Side-chain edits in a minibinder against the thioesterase YigI

The target is the medium/long-chain acyl-CoA thioesterase YigI from Minwuia.

Target sequence: MSETEATTIPEGFKPFGVRDGLFGLVGPIYGRVVDGQASLGFRVERKHLNPVGTCHGGMLATLVDVQIGFGAAVANGQRRFYPTVNLTCDFVAPAKLGQWVQGRTELVRATPRMVFCNAWLEADGEIVLRANGIMKVPKDGDSRYSFIPGNEAG

Starting binder sequence: DDMPEEMQELYDRWMNDGDEEALEELLELMQEYKKSASDDDFMIFFYYLGLRLRRKFAEFLKR

Predicted complex (target, then binder):
């Protein structure tokens, strides 16, 4: 049975987190990890549009911010939240109503304290945003950033 | 698999209605999901959930 275009999510994507806070308002957001490559995505809906009728740049920035943090954690094999220190975005083309936007992250360099990453968002396969970021790697044992307390890698 | 959807419903009951039984059920499901889920699926679902529940989860593990 085929689904409507609005319900078609690319293979392997599953709901990302719980719908609460910001993601409860702008979601649903989906996530996928294949061969160590983390990707977040969403379908552009009317609630995401700016007054000109394209996806709001702030929504794209929101997605890529989490894309970089999640991608960095996956690339480093850690179940920890990496806070953003710097995020620079170039909005190179519009994303449009009904398009599927998804991201990818490239690890440039990791040090014990920082991760330098590039990221991109594509709307139906066309690049709409490129970004770079600096993520903080929290010190070992700083439980504020662990996904599950008491189950950290020791 | 509908495990994340069930967890979302329990989370909403706790957050919106103060349903402490829903919180306890959610914490038990998180432990079972952690045991059975792949590392990738765990990271996708728990990226924000674990951070939001961290204090309660630590208290639950002590019991």

All structures and binding effects here come from computation, not measurement.

The first mutant, Phe42→Leu/Tyr47→Asp/Leu61→Lys, is predicted to impair binding relative to the starting design, our initial incumbent. It removes two aromatic rings from the binder's third helix and adds charges to the third and fourth. Neither design has a reliable placement on the target, so contacts cannot explain the result, and the edits are dropped.

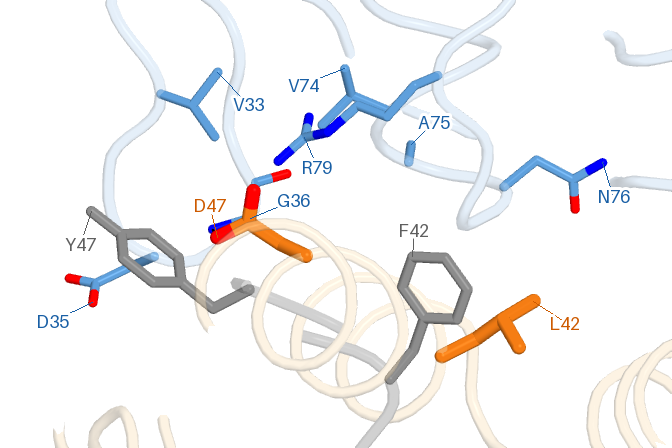
Tyr47→Asp and Phe42→Leu near target Val33, Val74 and Arg79, with the old binder overlaid on the new pose, old side chains gray, new ones orange and target residues blue. The close-ups each come from a single predicted structure, whose polar contacts are dashed; the text goes by what most predictions agree on, which may be fewer bonds.

Arg54→Gln, in the binder's fourth helix, is predicted to be deleterious. A long, positive side chain becomes a shorter, neutral one, but the binder's position is too uncertain to identify a lost partner. Arginine stays.

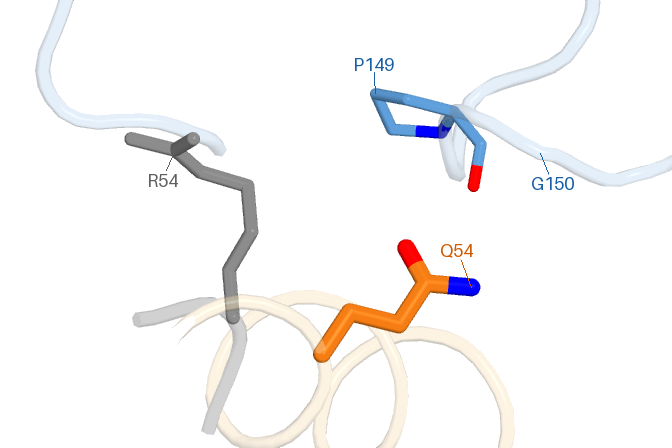
Arg54→Gln near target Pro149 and Gly150, with the old binder overlaid on the new pose.

In the third helix, Ile44→Val is predicted to impair binding. Valine, one carbon smaller, may fill space less well, though no dependable pose supports that inference. The incumbent stands.

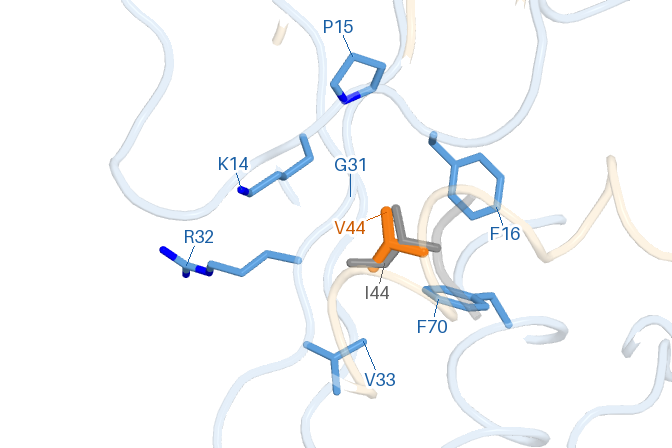
Ile44→Val among target Phe16, Val33 and Phe70.

At the same position, Ile44→Met is predicted to be deleterious. Methionine is nonpolar too, but unbranched and more flexible, so shape may matter. The binder's placement remains unresolved, and isoleucine is kept.

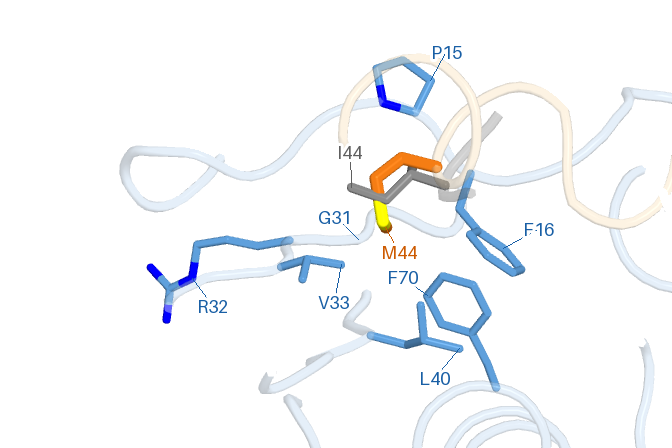
Ile44→Met among target Phe16, Val33, Leu40 and Phe70.

Tyr48→Gln, in the loop after the binder's third helix, is predicted to impair binding. The amide can still form hydrogen bonds but lacks the ring's broad surface. Neither design settles convincingly on the target, so the cause is open, and tyrosine remains.

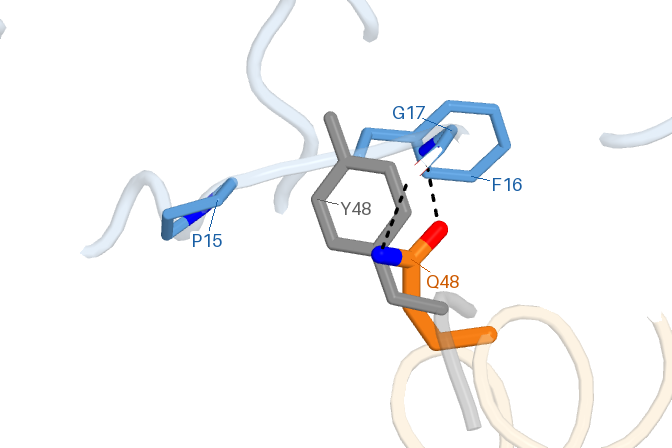
Tyr48→Gln near target Pro15, Phe16 and Gly17, with the old binder overlaid on the new pose.

The mutant Phe42→Val is predicted to be deleterious and is set aside. Valine is smaller and, branching close to the backbone, tends to suit helices poorly. Without a trustworthy pose, neither property can be tied to the result.

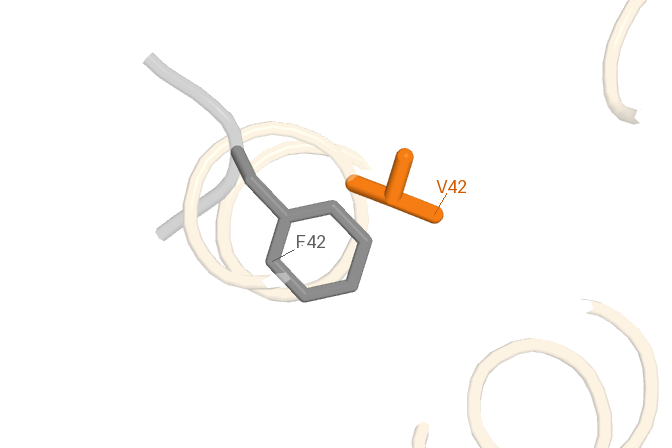
Phe42→Val in overlaid binders, with no target residue close enough to draw.

Phe42→Tyr is predicted to impair binding as well, although it only adds a hydroxyl. Again there are no reliable contacts to interpret, and the starting design remains the incumbent.

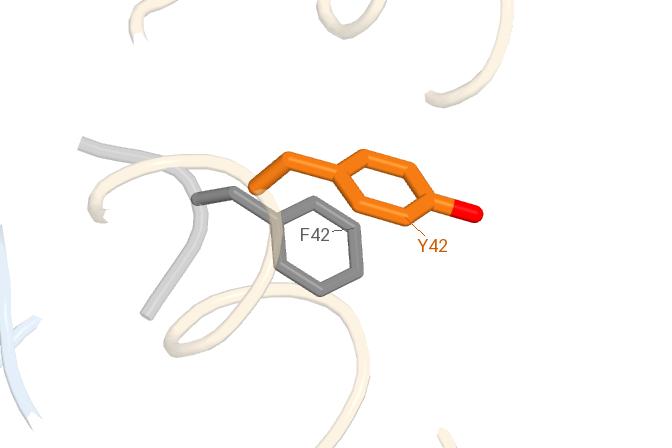
Phe42→Tyr in overlaid binders, with no target residue within drawing range.

Leu51→Lys, in the fourth helix, is predicted to improve binding greatly. The binder now takes a defined position on the target, yet its Lys51 makes no consistent contact there, so direct interactions do not explain the gain. Perhaps replacing a greasy side chain with a charged one disfavors competing arrangements. This mutant becomes the incumbent.

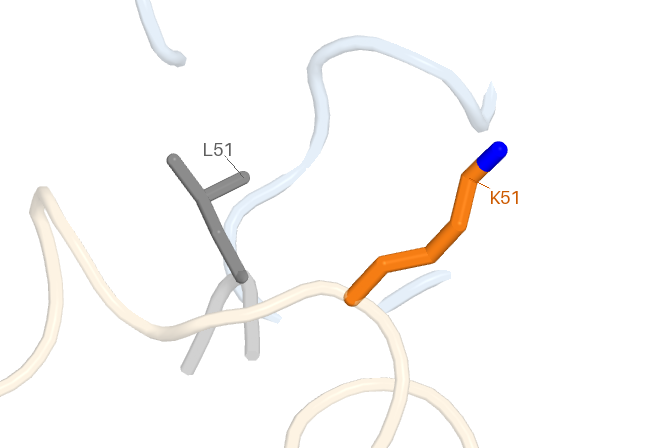
Leu51→Lys in overlaid binders, with no target residue near enough to show.

Tyr11→Glu/Ile44→Val/Phe46→Val is predicted to be strongly deleterious. In the incumbent, Tyr11 of the first helix lies against target Val18 and Asp20 and hydrogen-bonds to the latter, whereas glutamate touches only target Arg19. Binder Ile44 nestles among target Lys14, Phe16 and the strand from Gly31 to Val33, with a backbone hydrogen bond to Gly17. Valine reaches target Phe70 but loses that bond, along with Lys14 and Val33. Binder Val46 keeps target Phe147 and adds Ile148, while the salt bridge from binder Asp41 to target Lys14 disappears. The lost polar links plausibly outweigh the new packing, but no single edit can be blamed, and none is kept.

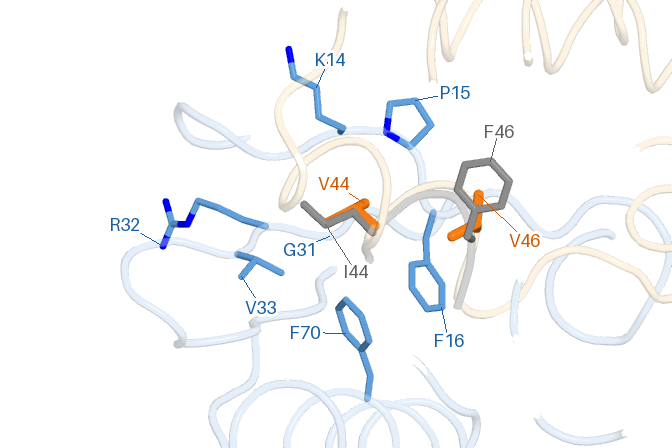
Ile44→Val and Phe46→Val, shown with target Lys14, Phe16, Val33 and Phe70.

Lys34→Gln/Tyr47→Pro/Arg54→Lys is predicted to impair binding severely. Binder position 34, in the second helix, loses its contact with target Ile148. Lysine at 54 preserves the charge but neither arginine's hydrogen bond to the target Ser146 backbone nor its contact with Phe147. Proline at 47 still meets target Phe70, Phe81 and Phe147, but gives up tyrosine's other packing and its hydrogen bonds to the target Gly69 and Tyr82 backbones. It may also distort the third helix. Any of these changes could contribute, and the incumbent stays.

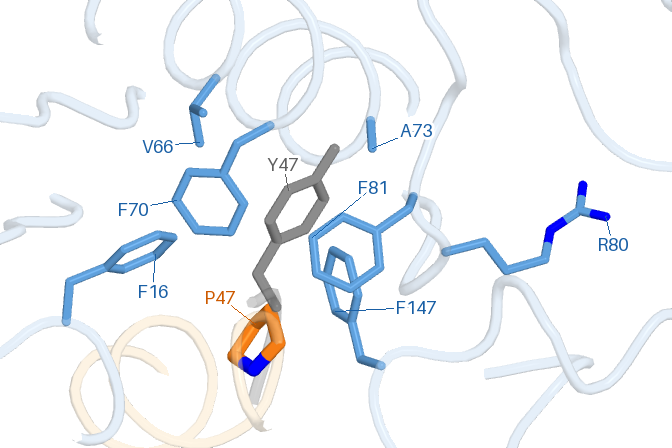
Tyr47→Pro among target Phe16, Phe70, Phe81 and Phe147.

The mutant Tyr11→Asn/Ile44→Val/Phe57→Gln is predicted to be highly deleterious and is discarded. It shrinks three interface side chains: binder Tyr11 at target Val18 and Asp20, binder Ile44 at target Phe16 and the nearby strand, and binder Phe57, in the fourth helix, at target Ile148. The binder can no longer be placed reliably, perhaps because too much nonpolar surface is removed at once.

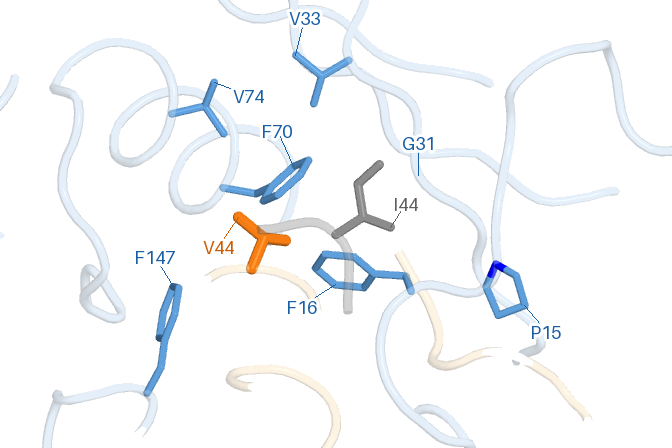
Ile44→Val near target Phe16, Val33 and Phe70, with the mutant overlaid on the earlier design's pose.

In the first helix, Gln8→Asn is predicted to be beneficial. Glutamine rests against target Val18 and Arg19 and hydrogen-bonds to the Arg19 backbone. Asparagine preserves all this and adds a bond to the backbone of target Gly17, suggesting that the shorter amide better matches this loop. Asn8 joins Lys51 in the incumbent.

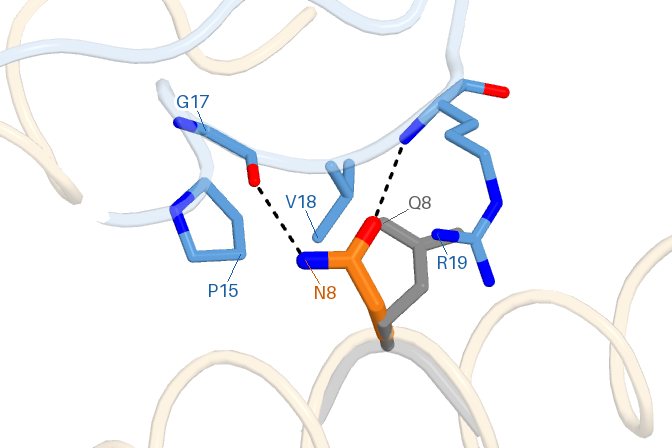
Gln8→Asn beside target Gly17, Val18 and Arg19.

Phe46→Ile, in the third helix, is predicted to impair binding. Isoleucine retains target Phe147 and adds Ile148, and binder Met43 and Ile44 reach target Phe70. However, binder Asp41 loses its salt bridge to target Lys14, and binder Phe42 leaves target Arg79 and Phe147. The helix may shift in a way that costs more than it gains, so phenylalanine stays.

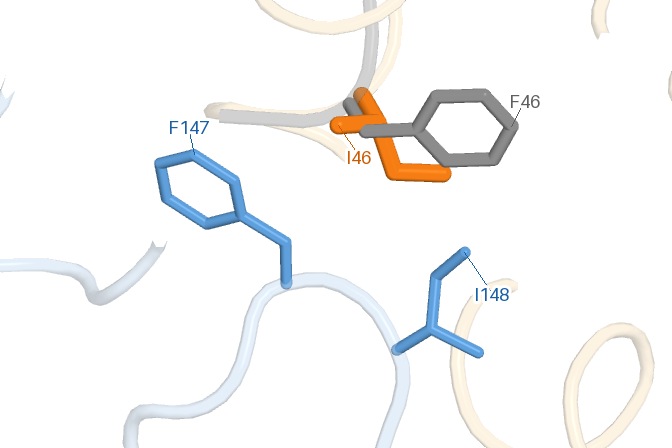
Phe46→Ile beside target Phe147 and Ile148.

Met43→Leu/Tyr47→Gly/Gly50→Pro is predicted to improve binding. Leucine, in the third helix, keeps target Val74 and Phe147 while trading Ala73 and Arg79 for Val33. Glycine surrenders tyrosine's hydrogen bonds and only grazes target Phe16, Phe70, Phe81 and Phe147. In the binder's loop, where Gly50 merely brushes target Asp20, proline sits against both Val18 and Asp20 and may stiffen the turn. Elsewhere, binder Glu5 replaces Asp12 in a salt bridge with target Arg19, binder Ile44 gains target Phe70, and binder Arg54 gains target Phe81. This repacking may compensate for the missing ring, though the edits' contributions cannot be separated. All three enter the incumbent.

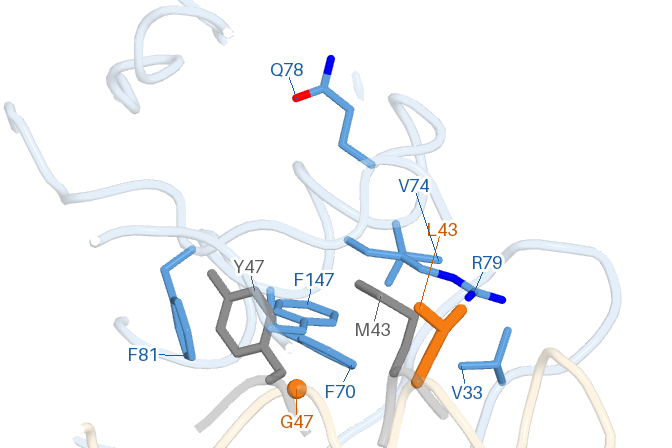
Tyr47→Gly and Met43→Leu among target Val33, Phe70, Val74, Phe81 and Phe147.

The mutant Glu5→Lys/Asn8→Ser/Asp41→Leu is predicted to impair binding. In the first helix, lysine loses glutamate's contact with target Pro15 and its salt bridge to Arg19, while serine gives up asparagine's hydrogen bonds and only skims target Val18. In the third helix, leucine still touches target Lys14 but cannot pair with its charge. Together these polar losses plausibly explain the result, and the edits are dropped.

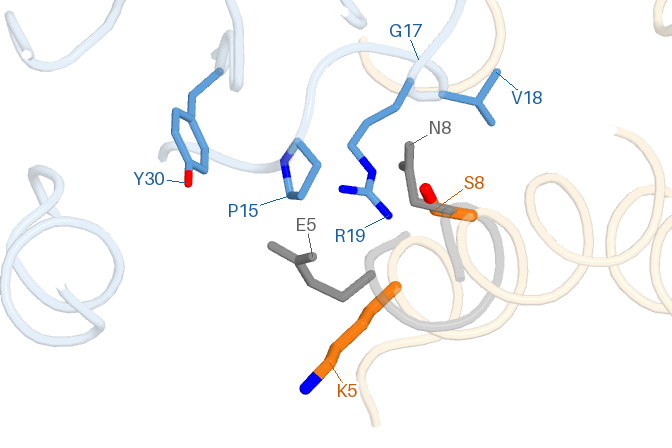
Asn8→Ser and Glu5→Lys near target Pro15, Gly17, Val18 and Arg19.

Leu43→Phe is predicted to be deleterious. The ring keeps target Val74 but exchanges Val33 and Phe147 for Phe70, Arg79 and Arg80. Binder Asp40 gains a salt bridge to target Arg79, while binder Asp39 and Asp41 lose theirs to target Arg79 and Lys14. The rigid bulk may displace the third helix, and leucine is retained.

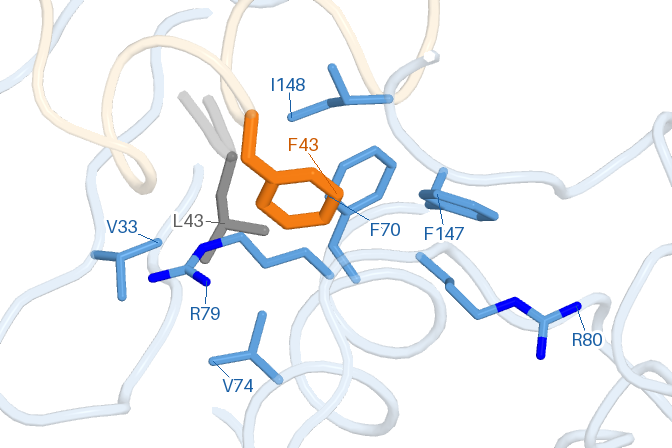
Leu43→Phe among target Val33, Phe70, Val74, Arg79 and Phe147.

The best design overall is Gln8→Asn/Met43→Leu/Tyr47→Gly/Gly50→Pro/Leu51→Lys, which has a confidently modelled interface and is predicted to bind far better than the start.

Final binder sequence: DDMPEEMNELYDRWMNDGDEEALEELLELMQEYKKSASDDDFLIFFGYLPKRLRRKFAEFLKR

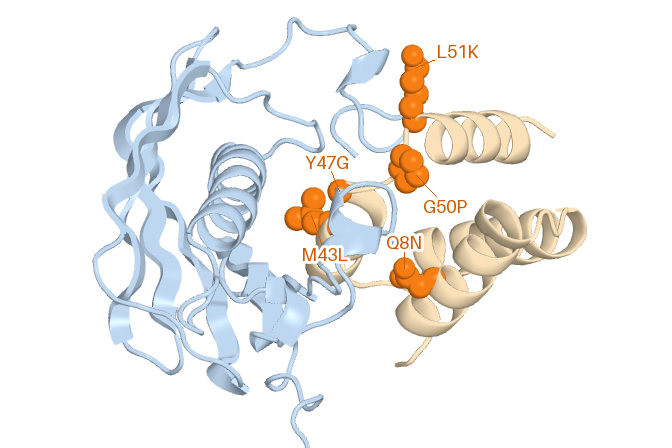
The final complex, with the target pale blue, the binder pale orange and side chains that differ from the start as orange spheres.

The predictions favor a binder with a nonpolar center: Ile44 against target Phe16, Val33 and Phe70, a medium-sized Leu43 against target Val74 and Phe147, and aromatic rings at binder positions 42, 46 and 48. Along the target loop from Gly17 to Asp20, they favor the binder's short Asn8 amide, hydrogen-bonding Tyr11 and compact Pro50, the last introduced together with Leu43 and Gly47. Binder Arg54 and Phe57 hold the target segment from Arg144 to Pro149, and the binder's acidic Glu5, Asp39 and Asp41 pair with target Arg19, Arg79 and Lys14, respectively. Lysine is predicted to be far better than leucine at binder position 51, despite having no lasting target partner. The predictions disfavor phenylalanine at 43, isoleucine at 46, combinations that strip anchoring side chains or salt bridges without making up for them and, on less certain structural grounds, valine or methionine at 44.